User: The target is a DUF3006 domain-containing protein from Eubacteriales.

Target sequence: MIVVVDRFEGKFAVIEFPDRTTKDVPLDNLPSSLKPGDCLLFDDGKYSVAPEETEKRKAIIRDMMKSMWSDK

Starting antibody Fv, numbered sequentially along each chain: VH: QVKLVQSGAEVKKPGASVKVSCKASGYTKDIEISAWVRQAPGQGLEWIGEILVEEGKTNYAQKFQGRATMTADTSTSTVYMELSSLRSEDTAVYYCARLFLGFPIEEVWGQGTTVTVSS VL: DIQMTQSPSSLSASVGDRVTITCQASQDIGLALNWYQQKPGKAPKLLIYYADILQSGVPSRFSGSGSGTDYTFTISSLQPEDIATYYCQQYDSSPHTFGGGTKVEIK

Predicted complex (target, then binder):
């Protein structure tokens, strides 16, 4: 399943799941160089990067917000 | 799960103003864009404008520029739309549609507020 | 303003039929397209955003496709509860215009 990095708190990342629940996951259990908004594949108890899903989510949010910044 | 409740029906005379509220319960901390859409009797949907709730930045359809004013009160999770200089063609059901840019992305609609403009 | 030409304006079909609704935008909208369902007396409900992504809880018989100016909404097997008016909406530029709607009825 796809999950999203919400934020970092100390040695943990707060991971948001599709049911809107969150889990504090130790950074040792996560890929390196994550940022808030990055997508991860959660499968068989393991987290891996999902760069295609990350870029798709960014594009969707950008398009939903672009009229707010198209002054003129 | 977020639920939206709008203020009650309004009857107005031409030239008056109306202010409709839309309160969210089950609040999230997501970035939120709230839109207002109206539907005249027997007609389709018409977009009025939107507000980026956290920043208060607004974007109105040109047709409503100068008459529509959208505001947000983040302390009460409520958004407002005020329409001034009312005319009979403003008679419609007014909906708030609140888009939460969280995970998953989710859009929720209020029940609608009937505004009737008659002499 | 981007005009959204939605077709047909109404249709009547049997339970189990495949239903197809189209929207044509007056310019390229880059997949910035929503599909809504509105039942009589109710608020619209978002079914699909970004042309083909189902909102959570939406049945898989609903789908969207298309690109550029031409977009299609499909109900793979029409159910009695699908009686509604369906609208497309572009959000590529302000105002975020809706199509004229398609009223779907059961024969």
């Amino acid at each position: 399943m796809i999950v999203v990095v919400d934020r970092f708190e100390g040695k943990f990342a707060v991971i948001e799941f599709p049911d809107r629940t969150t889990k504090d996951v130790p950074l040792d259990n996560l890929p390196s160089s994550l940022k808030p908004g990055d997508c991860l594949l959660f499968d068989d108890g393991k987290y891996s990067v999902a760069p295609e899903e990350t870029e798709k989510r960014k594009a969707i949010i950008r398009d939903m917000m672009k009229s707010m910044w198209s002054d003129k | 799960q977020v639920k939206l409740v709008q203020s009650g029906a309004e009857v107005k005379k031409p030239g008056a103003s109306v202010k409709v509220s839309c309160k969210a319960s089950g609040y999230t901390k997501d970035i939120e864009i709230s839109a207002w859409v109206r539907q005249a009797p027997g007609q389709g949907l018409e977009w009025i404008g939107e507000i980026l709730v956290e920043e208060g930045k607004t974007n109105y359809a040109q047709k409503f520029q100068g008459r529509a004013t959208m505001t947000a009160d983040t302390s009460t999770s409520t958004v407002y739309m005020e329409l001034s200089s009312l005319r009979s063609e403003d008679t419609a059901v007014y909906y708030c549609a609140r888009l939460f840019l969280g995970f998953p992305i989710e859009e929720v609609w209020g029940q609608g507020t009937t505004v009737t403009v008659s002499s | 303003d981007i005009q959204m030409t939605q077709s047909p304006s109404s249709l009547s079909a049997s339970v189990g039929d495949r239903v197809t609704i189209t929207c044509q935008a007056s310019q390229d909208i880059g997949l910035a397209l929503n599909w809504y369902q509105q039942k009589p007396g109710k608020a619209p409900k978002l079914l699909i955003y970004y042309a083909d992504i189902l909102q959570s809880g939406v049945p898989s018989r609903f789908s969207g496709s298309g690109s550029g100016t031409d977009y299609t909404f499909t109900i793979s097997s029409l159910q009695p509860e699908d009686i509604a008016t369906y609208y497309c909406q572009q959000y590529d530029s302000s105002p975020h215009t809706f199509g004229g709607g398609t009223k779907v009825e059961i024969k």

All structures and binding outcomes here are computed, not measured.

For the first step, what do heavy-chain F103Y and light-chain D92Q do?

Expert: They give a predicted loss, with no reliable pose. Heavy-chain F103 in CDR-H3 originally rests against target I2, V3, V4, E16, F17 and P18, a mostly nonpolar patch that may not suit an added hydroxyl. Light-chain D92Q also removes the charge that pairs with target K66, so either mutation could be responsible.

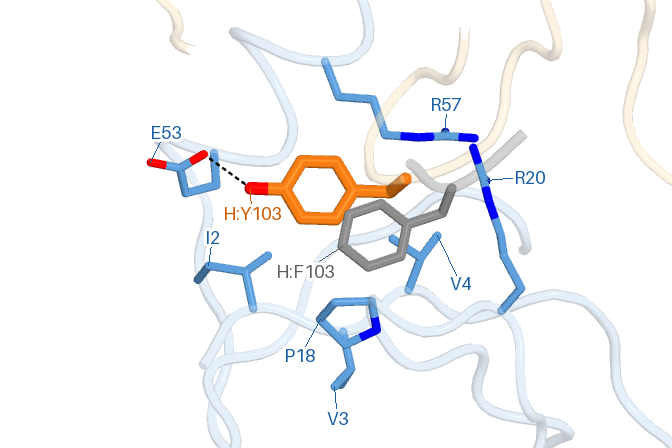
Heavy-chain F103Y near target I2, V3, V4 and P18, with the old side chain gray, the new one orange and target residues blue. These views use one predicted model apiece and draw its polar contacts as dashes; the text goes by what most predictions agree on, which may be fewer bonds.

User: What about light-chain I53T?

Expert: The predicted effect is positive, and this design becomes the incumbent. In CDR-L2, the isoleucine lies against target K56 and I60, whereas threonine hydrogen-bonds to K56. A small polar side chain seems a better neighbor for that charged helix residue.

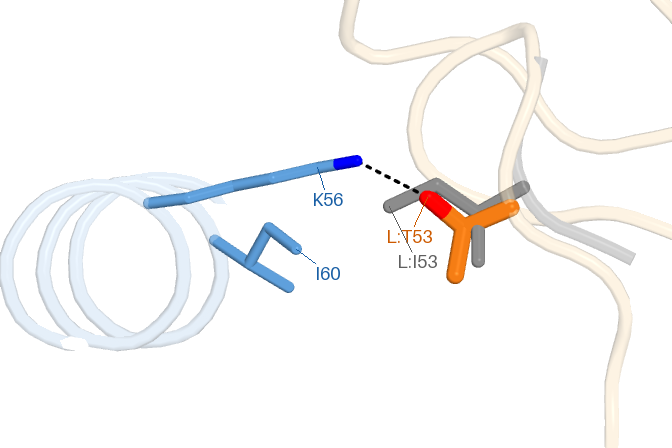
Light-chain I53T with target K56 and I60.

User: How do heavy-chain L99F and light-chain S56E fare?

Expert: They bring a large predicted loss, so the incumbent stays. Heavy-chain 99 contacts target M64 as either leucine or phenylalanine, and light-chain 56 has no stable contact in either form. The ring may be too bulky, but the contacts don't explain the result.

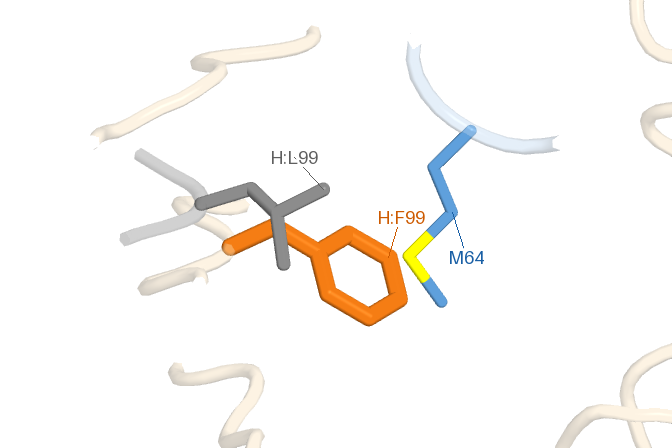
Heavy-chain L99F with target M64.

User: And heavy-chain K29S and E50Q with light-chain A32N?

Expert: That is a predicted gain, and all three carry forward. Heavy-chain Q50 in CDR-H2 keeps the glutamate's contact with target M68 and adds hydrogen bonds to the side chain and backbone of target S67. Its amide can donate to a backbone carbonyl, which a carboxylate cannot. Light-chain N32 reaches target D63, where alanine has no steady contact, while heavy-chain 29 stays off the interface. Light-chain D92 loses its salt bridge to target K66. No single mutation can be credited.

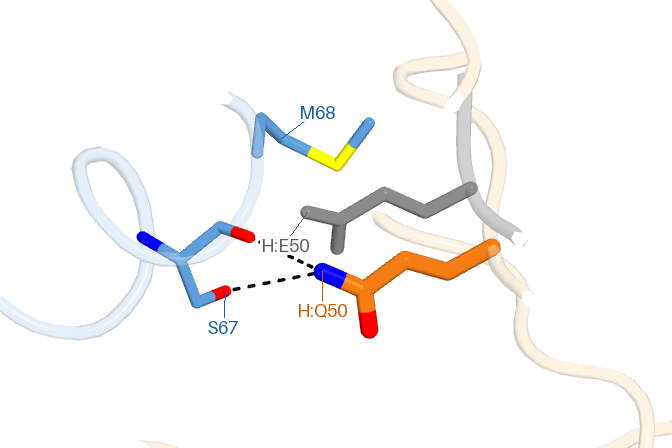
Heavy-chain E50Q with target S67 and M68.

User: What happens with heavy-chain Q50E plus light-chain T53I and S93R?

Expert: The predicted effect is negative, and none is kept. Heavy-chain E50 still hydrogen-bonds to target S67, but no longer to its backbone. Light-chain I53 gives up the hydrogen bond to target K56, and neighboring light-chain D52 loses its salt bridge to that lysine. Light-chain 93 only grazes the target before and after. The lost polar contacts are a plausible cause.

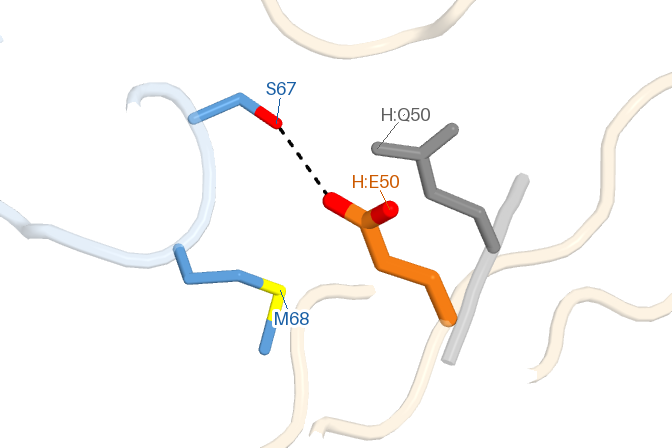
Heavy-chain Q50E with target S67 and M68.

User: Suppose heavy-chain Q50E comes with light-chain N32S and T53I?

Expert: The result is a large predicted loss, leaving the incumbent in place. Heavy-chain E50 retains target M68 but stops bonding to S67, and light-chain I53 trades the bond to target K56 for contact with I60. Light-chain S32 forms hydrogen bonds to target D63 and K66, yet these apparently don't compensate.

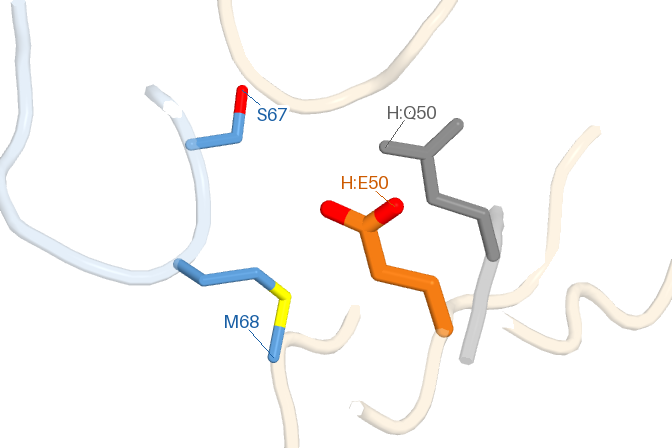
Heavy-chain Q50E beside target S67 and M68.

User: What do heavy-chain E106R and light-chain H96A do?

Expert: Their predicted effect is strongly negative, so both are dropped. Heavy-chain E106 forms a salt bridge with target R20, and arginine replaces that attraction with two positive charges side by side. Light-chain H96 brushes target S67 and S70, while alanine makes no steady contact. Repulsion is a likely contributor, though the mutations aren't separated.

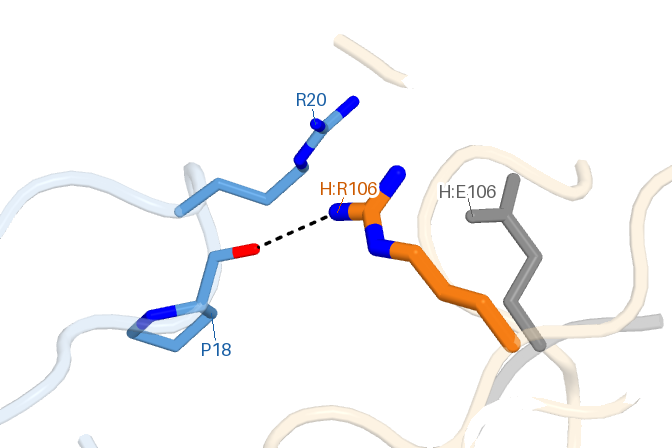
Heavy-chain E106R with target P18 and R20.

User: How about heavy-chain F103I?

Expert: It causes a large predicted loss and is set aside. Isoleucine still meets target V4, E16 and R57, but loses the phenylalanine's contacts with I2, V3, F17 and P18. Nearby, heavy-chain L101 loses contact with target M64. Being hydrophobic seems insufficient here: the broad, flat ring covers a patch of strands and loop that a shorter, branched side chain cannot.

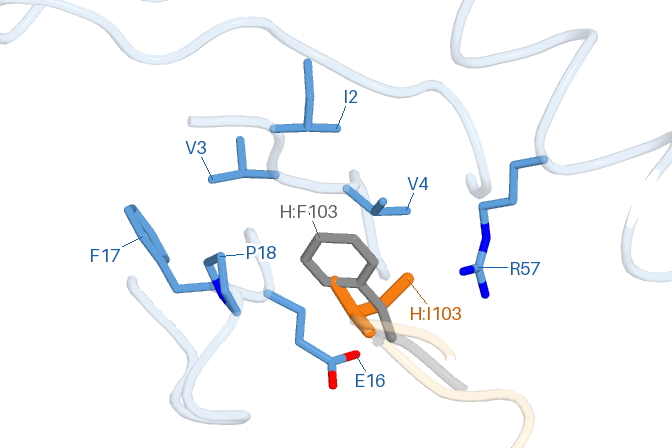
Heavy-chain F103I with target I2, V3, V4, E16, F17, P18 and R57.

User: And heavy-chain N59R together with light-chain S93M?

Expert: The pair gives a predicted loss, and the incumbent holds. Like the asparagine, heavy-chain R59 bonds to the backbone of target S67 and touches M68, and it adds a bond to target S70. Light-chain 93 goes from skimming target S70 to resting on K72. However, heavy-chain Q50 loses its bond to the S67 backbone, which may outweigh these additions.

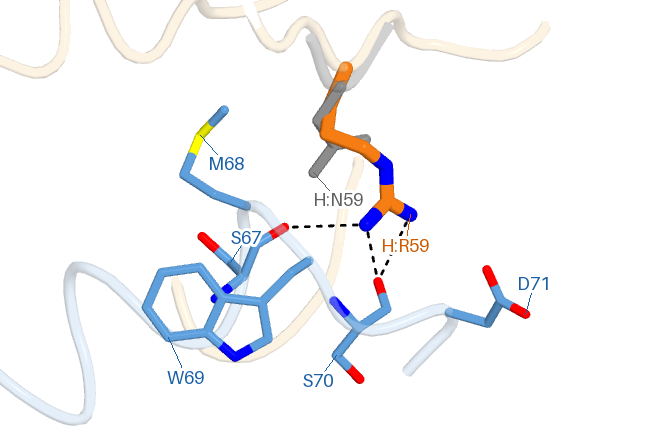
Heavy-chain N59R with target S67, M68, W69 and S70.

User: What comes of heavy-chain E54D and F100N?

Expert: A predicted gain, making this the incumbent. Heavy-chain 54 has no stable target contact before or after. Heavy-chain F100 has none either, and N100 only brushes target R20, while heavy-chain I33 loses contact with target M65. The contacts don't account for the gain; an effect on loop shape is one possibility.

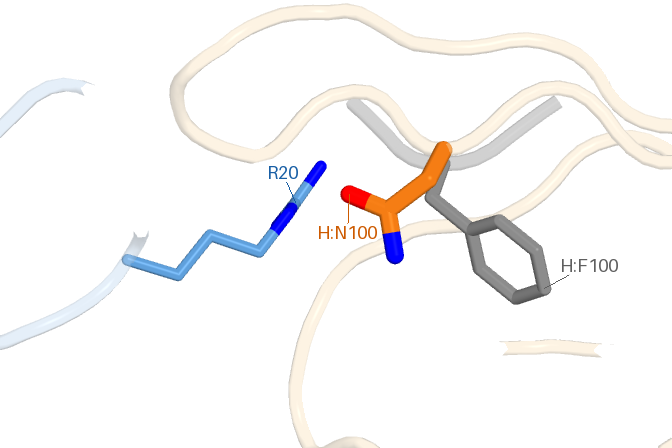
Heavy-chain F100N with target R20.

User: What does light-chain H96K do?

Expert: The predicted effect is strongly negative, so histidine stays. In CDR-L3 it sits against target S67, and lysine hydrogen-bonds to that serine instead. But heavy-chain Q50 loses its bond to the S67 backbone, heavy-chain N59 leaves target M68, and heavy-chain I105 leaves target M64. The long, charged side chain probably disturbs its neighbors' fit against the helix.

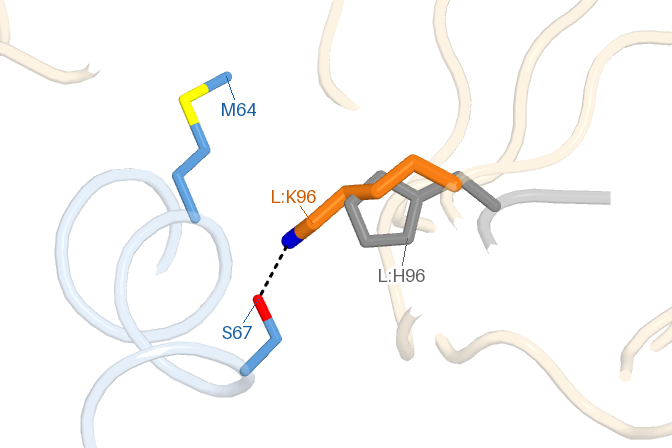
Light-chain H96K with target M64 and S67.

User: How do heavy-chain L52E and I105Y fare with light-chain Y49M?

Expert: They produce a large predicted loss, without a dependable pose, and are discarded. In the incumbent, heavy-chain L52 touches target M65 and M68, heavy-chain I105 touches target M64, and light-chain Y49, in the framework, covers target I60 and M64. Adding charge, adding bulk and removing a ring could each spoil the fit to this nonpolar helix surface.

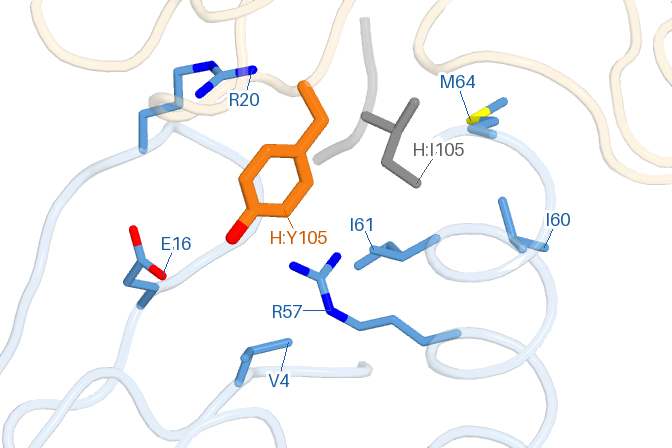
Heavy-chain I105Y near target I60, I61 and M64, with the variant laid onto the earlier design's pose.

User: What about light-chain Y49W and D52Y?

Expert: These give a large predicted loss and no trustworthy pose, so the incumbent remains. Tryptophan may be too big for the tyrosine's place against target I60 and M64, and light-chain D52Y removes the acid that forms a salt bridge with target K56. Their shares can't be told apart.

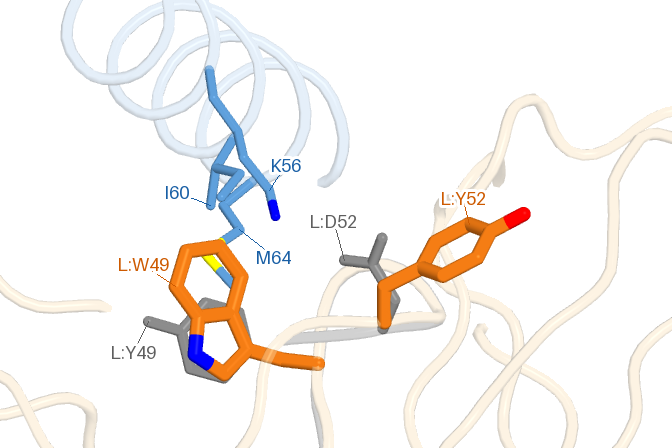
Light-chain Y49W and D52Y near target K56, I60 and M64, with the variant laid onto the earlier design's pose.

User: And heavy-chain N100F with light-chain T53I?

Expert: The predicted effect is strongly negative, and neither is kept. Heavy-chain F100 gives up the asparagine's faint contact with target R20, and light-chain I53 touches target I60 instead of bonding to K56. Elsewhere, heavy-chain D30 loses its salt bridge to target R20, and heavy-chain Q50 its bonds to target S67. This fits the earlier preference for light-chain T53, though either reversal may contribute.

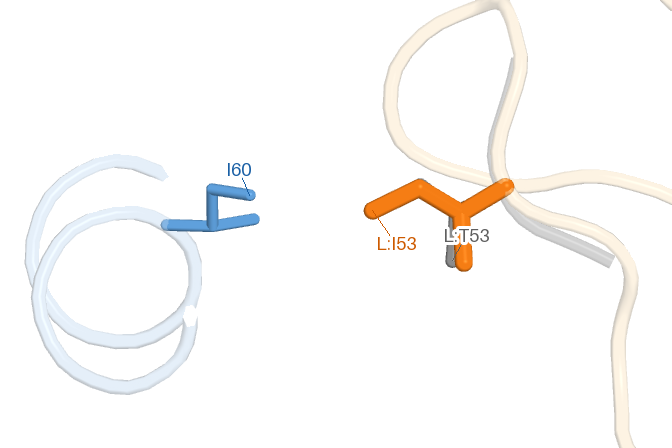
Light-chain T53I with target I60, with the old binder laid onto the new pose.

User: What do heavy-chain L101P and F103L do with light-chain S93R?

Expert: They lead to a large predicted loss, with the pose uncertain, and the incumbent stands. Proline replaces heavy-chain L101, which contacts target M64 and M65, and could kink CDR-H3. Leucine at heavy-chain 103 lacks the ring that spans the patch around target V4 and P18. Light-chain S93 has no steady contact to lose, so the heavy-chain mutations are the likelier causes.

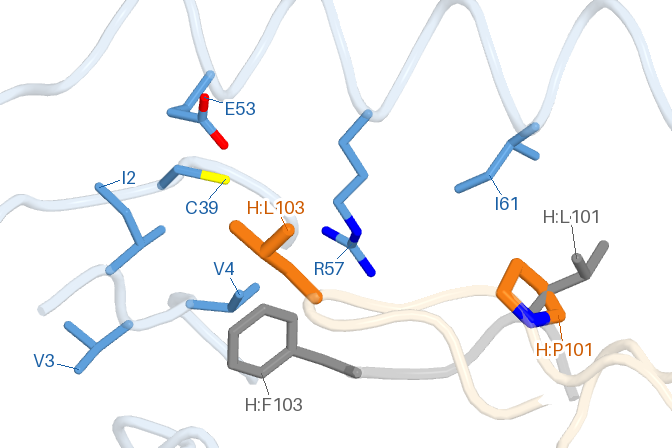
Heavy-chain F103L and L101P near target I2, V3, V4, R57 and I61.

User: Which design comes out best overall?

Expert: The incumbent, with heavy-chain K29S, E50Q, E54D and F100N and light-chain A32N and I53T. It shows a large predicted gain over the start, and its interface is modelled with confidence.

Final sequence: VH: QVKLVQSGAEVKKPGASVKVSCKASGYTSDIEISAWVRQAPGQGLEWIGQILVDEGKTNYAQKFQGRATMTADTSTSTVYMELSSLRSEDTAVYYCARLNLGFPIEEVWGQGTTVTVSS VL: DIQMTQSPSSLSASVGDRVTITCQASQDIGLNLNWYQQKPGKAPKLLIYYADTLQSGVPSRFSGSGSGTDYTFTISSLQPEDIATYYCQQYDSSPHTFGGGTKVEIK

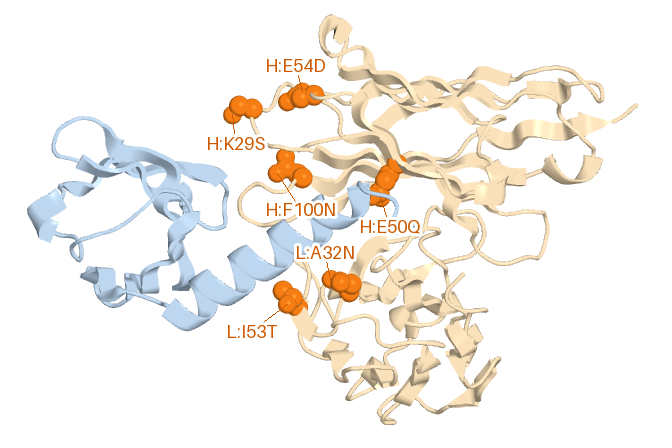
The final complex, with the target pale blue, the binder pale orange and side chains that differ from the start as orange spheres.

User: What does this target want from a binder?

Expert: The predictions favor a nonpolar center with well-matched polar edges. Heavy-chain 103 wants phenylalanine, spanning target I2, V3, V4, E16, F17, P18 and R57. Target I60, M64, M65 and M68 are covered by aliphatic heavy-chain I31, I33, L52, L99, L101 and I105 and aromatic light-chain Y49, Y50 and Y91.

At the edges, the favored design meets target R20 with acidic heavy-chain D30 and E106, and target K56 with light-chain D52 and the hydroxyl of T53. Amides at heavy-chain 50 and 59 bond to target S67, beside light-chain H96, and light-chain N32 bonds to target D63.

The clearest things to avoid, from single mutations, are isoleucine at heavy-chain 103 or light-chain 53 and lysine at light-chain 96. Combined mutations also argue against positive charge facing target R20, and against extra bulk, charge or proline along the helix's methionines. A new hydrogen bond is not enough for a predicted gain when the contacts around it give way.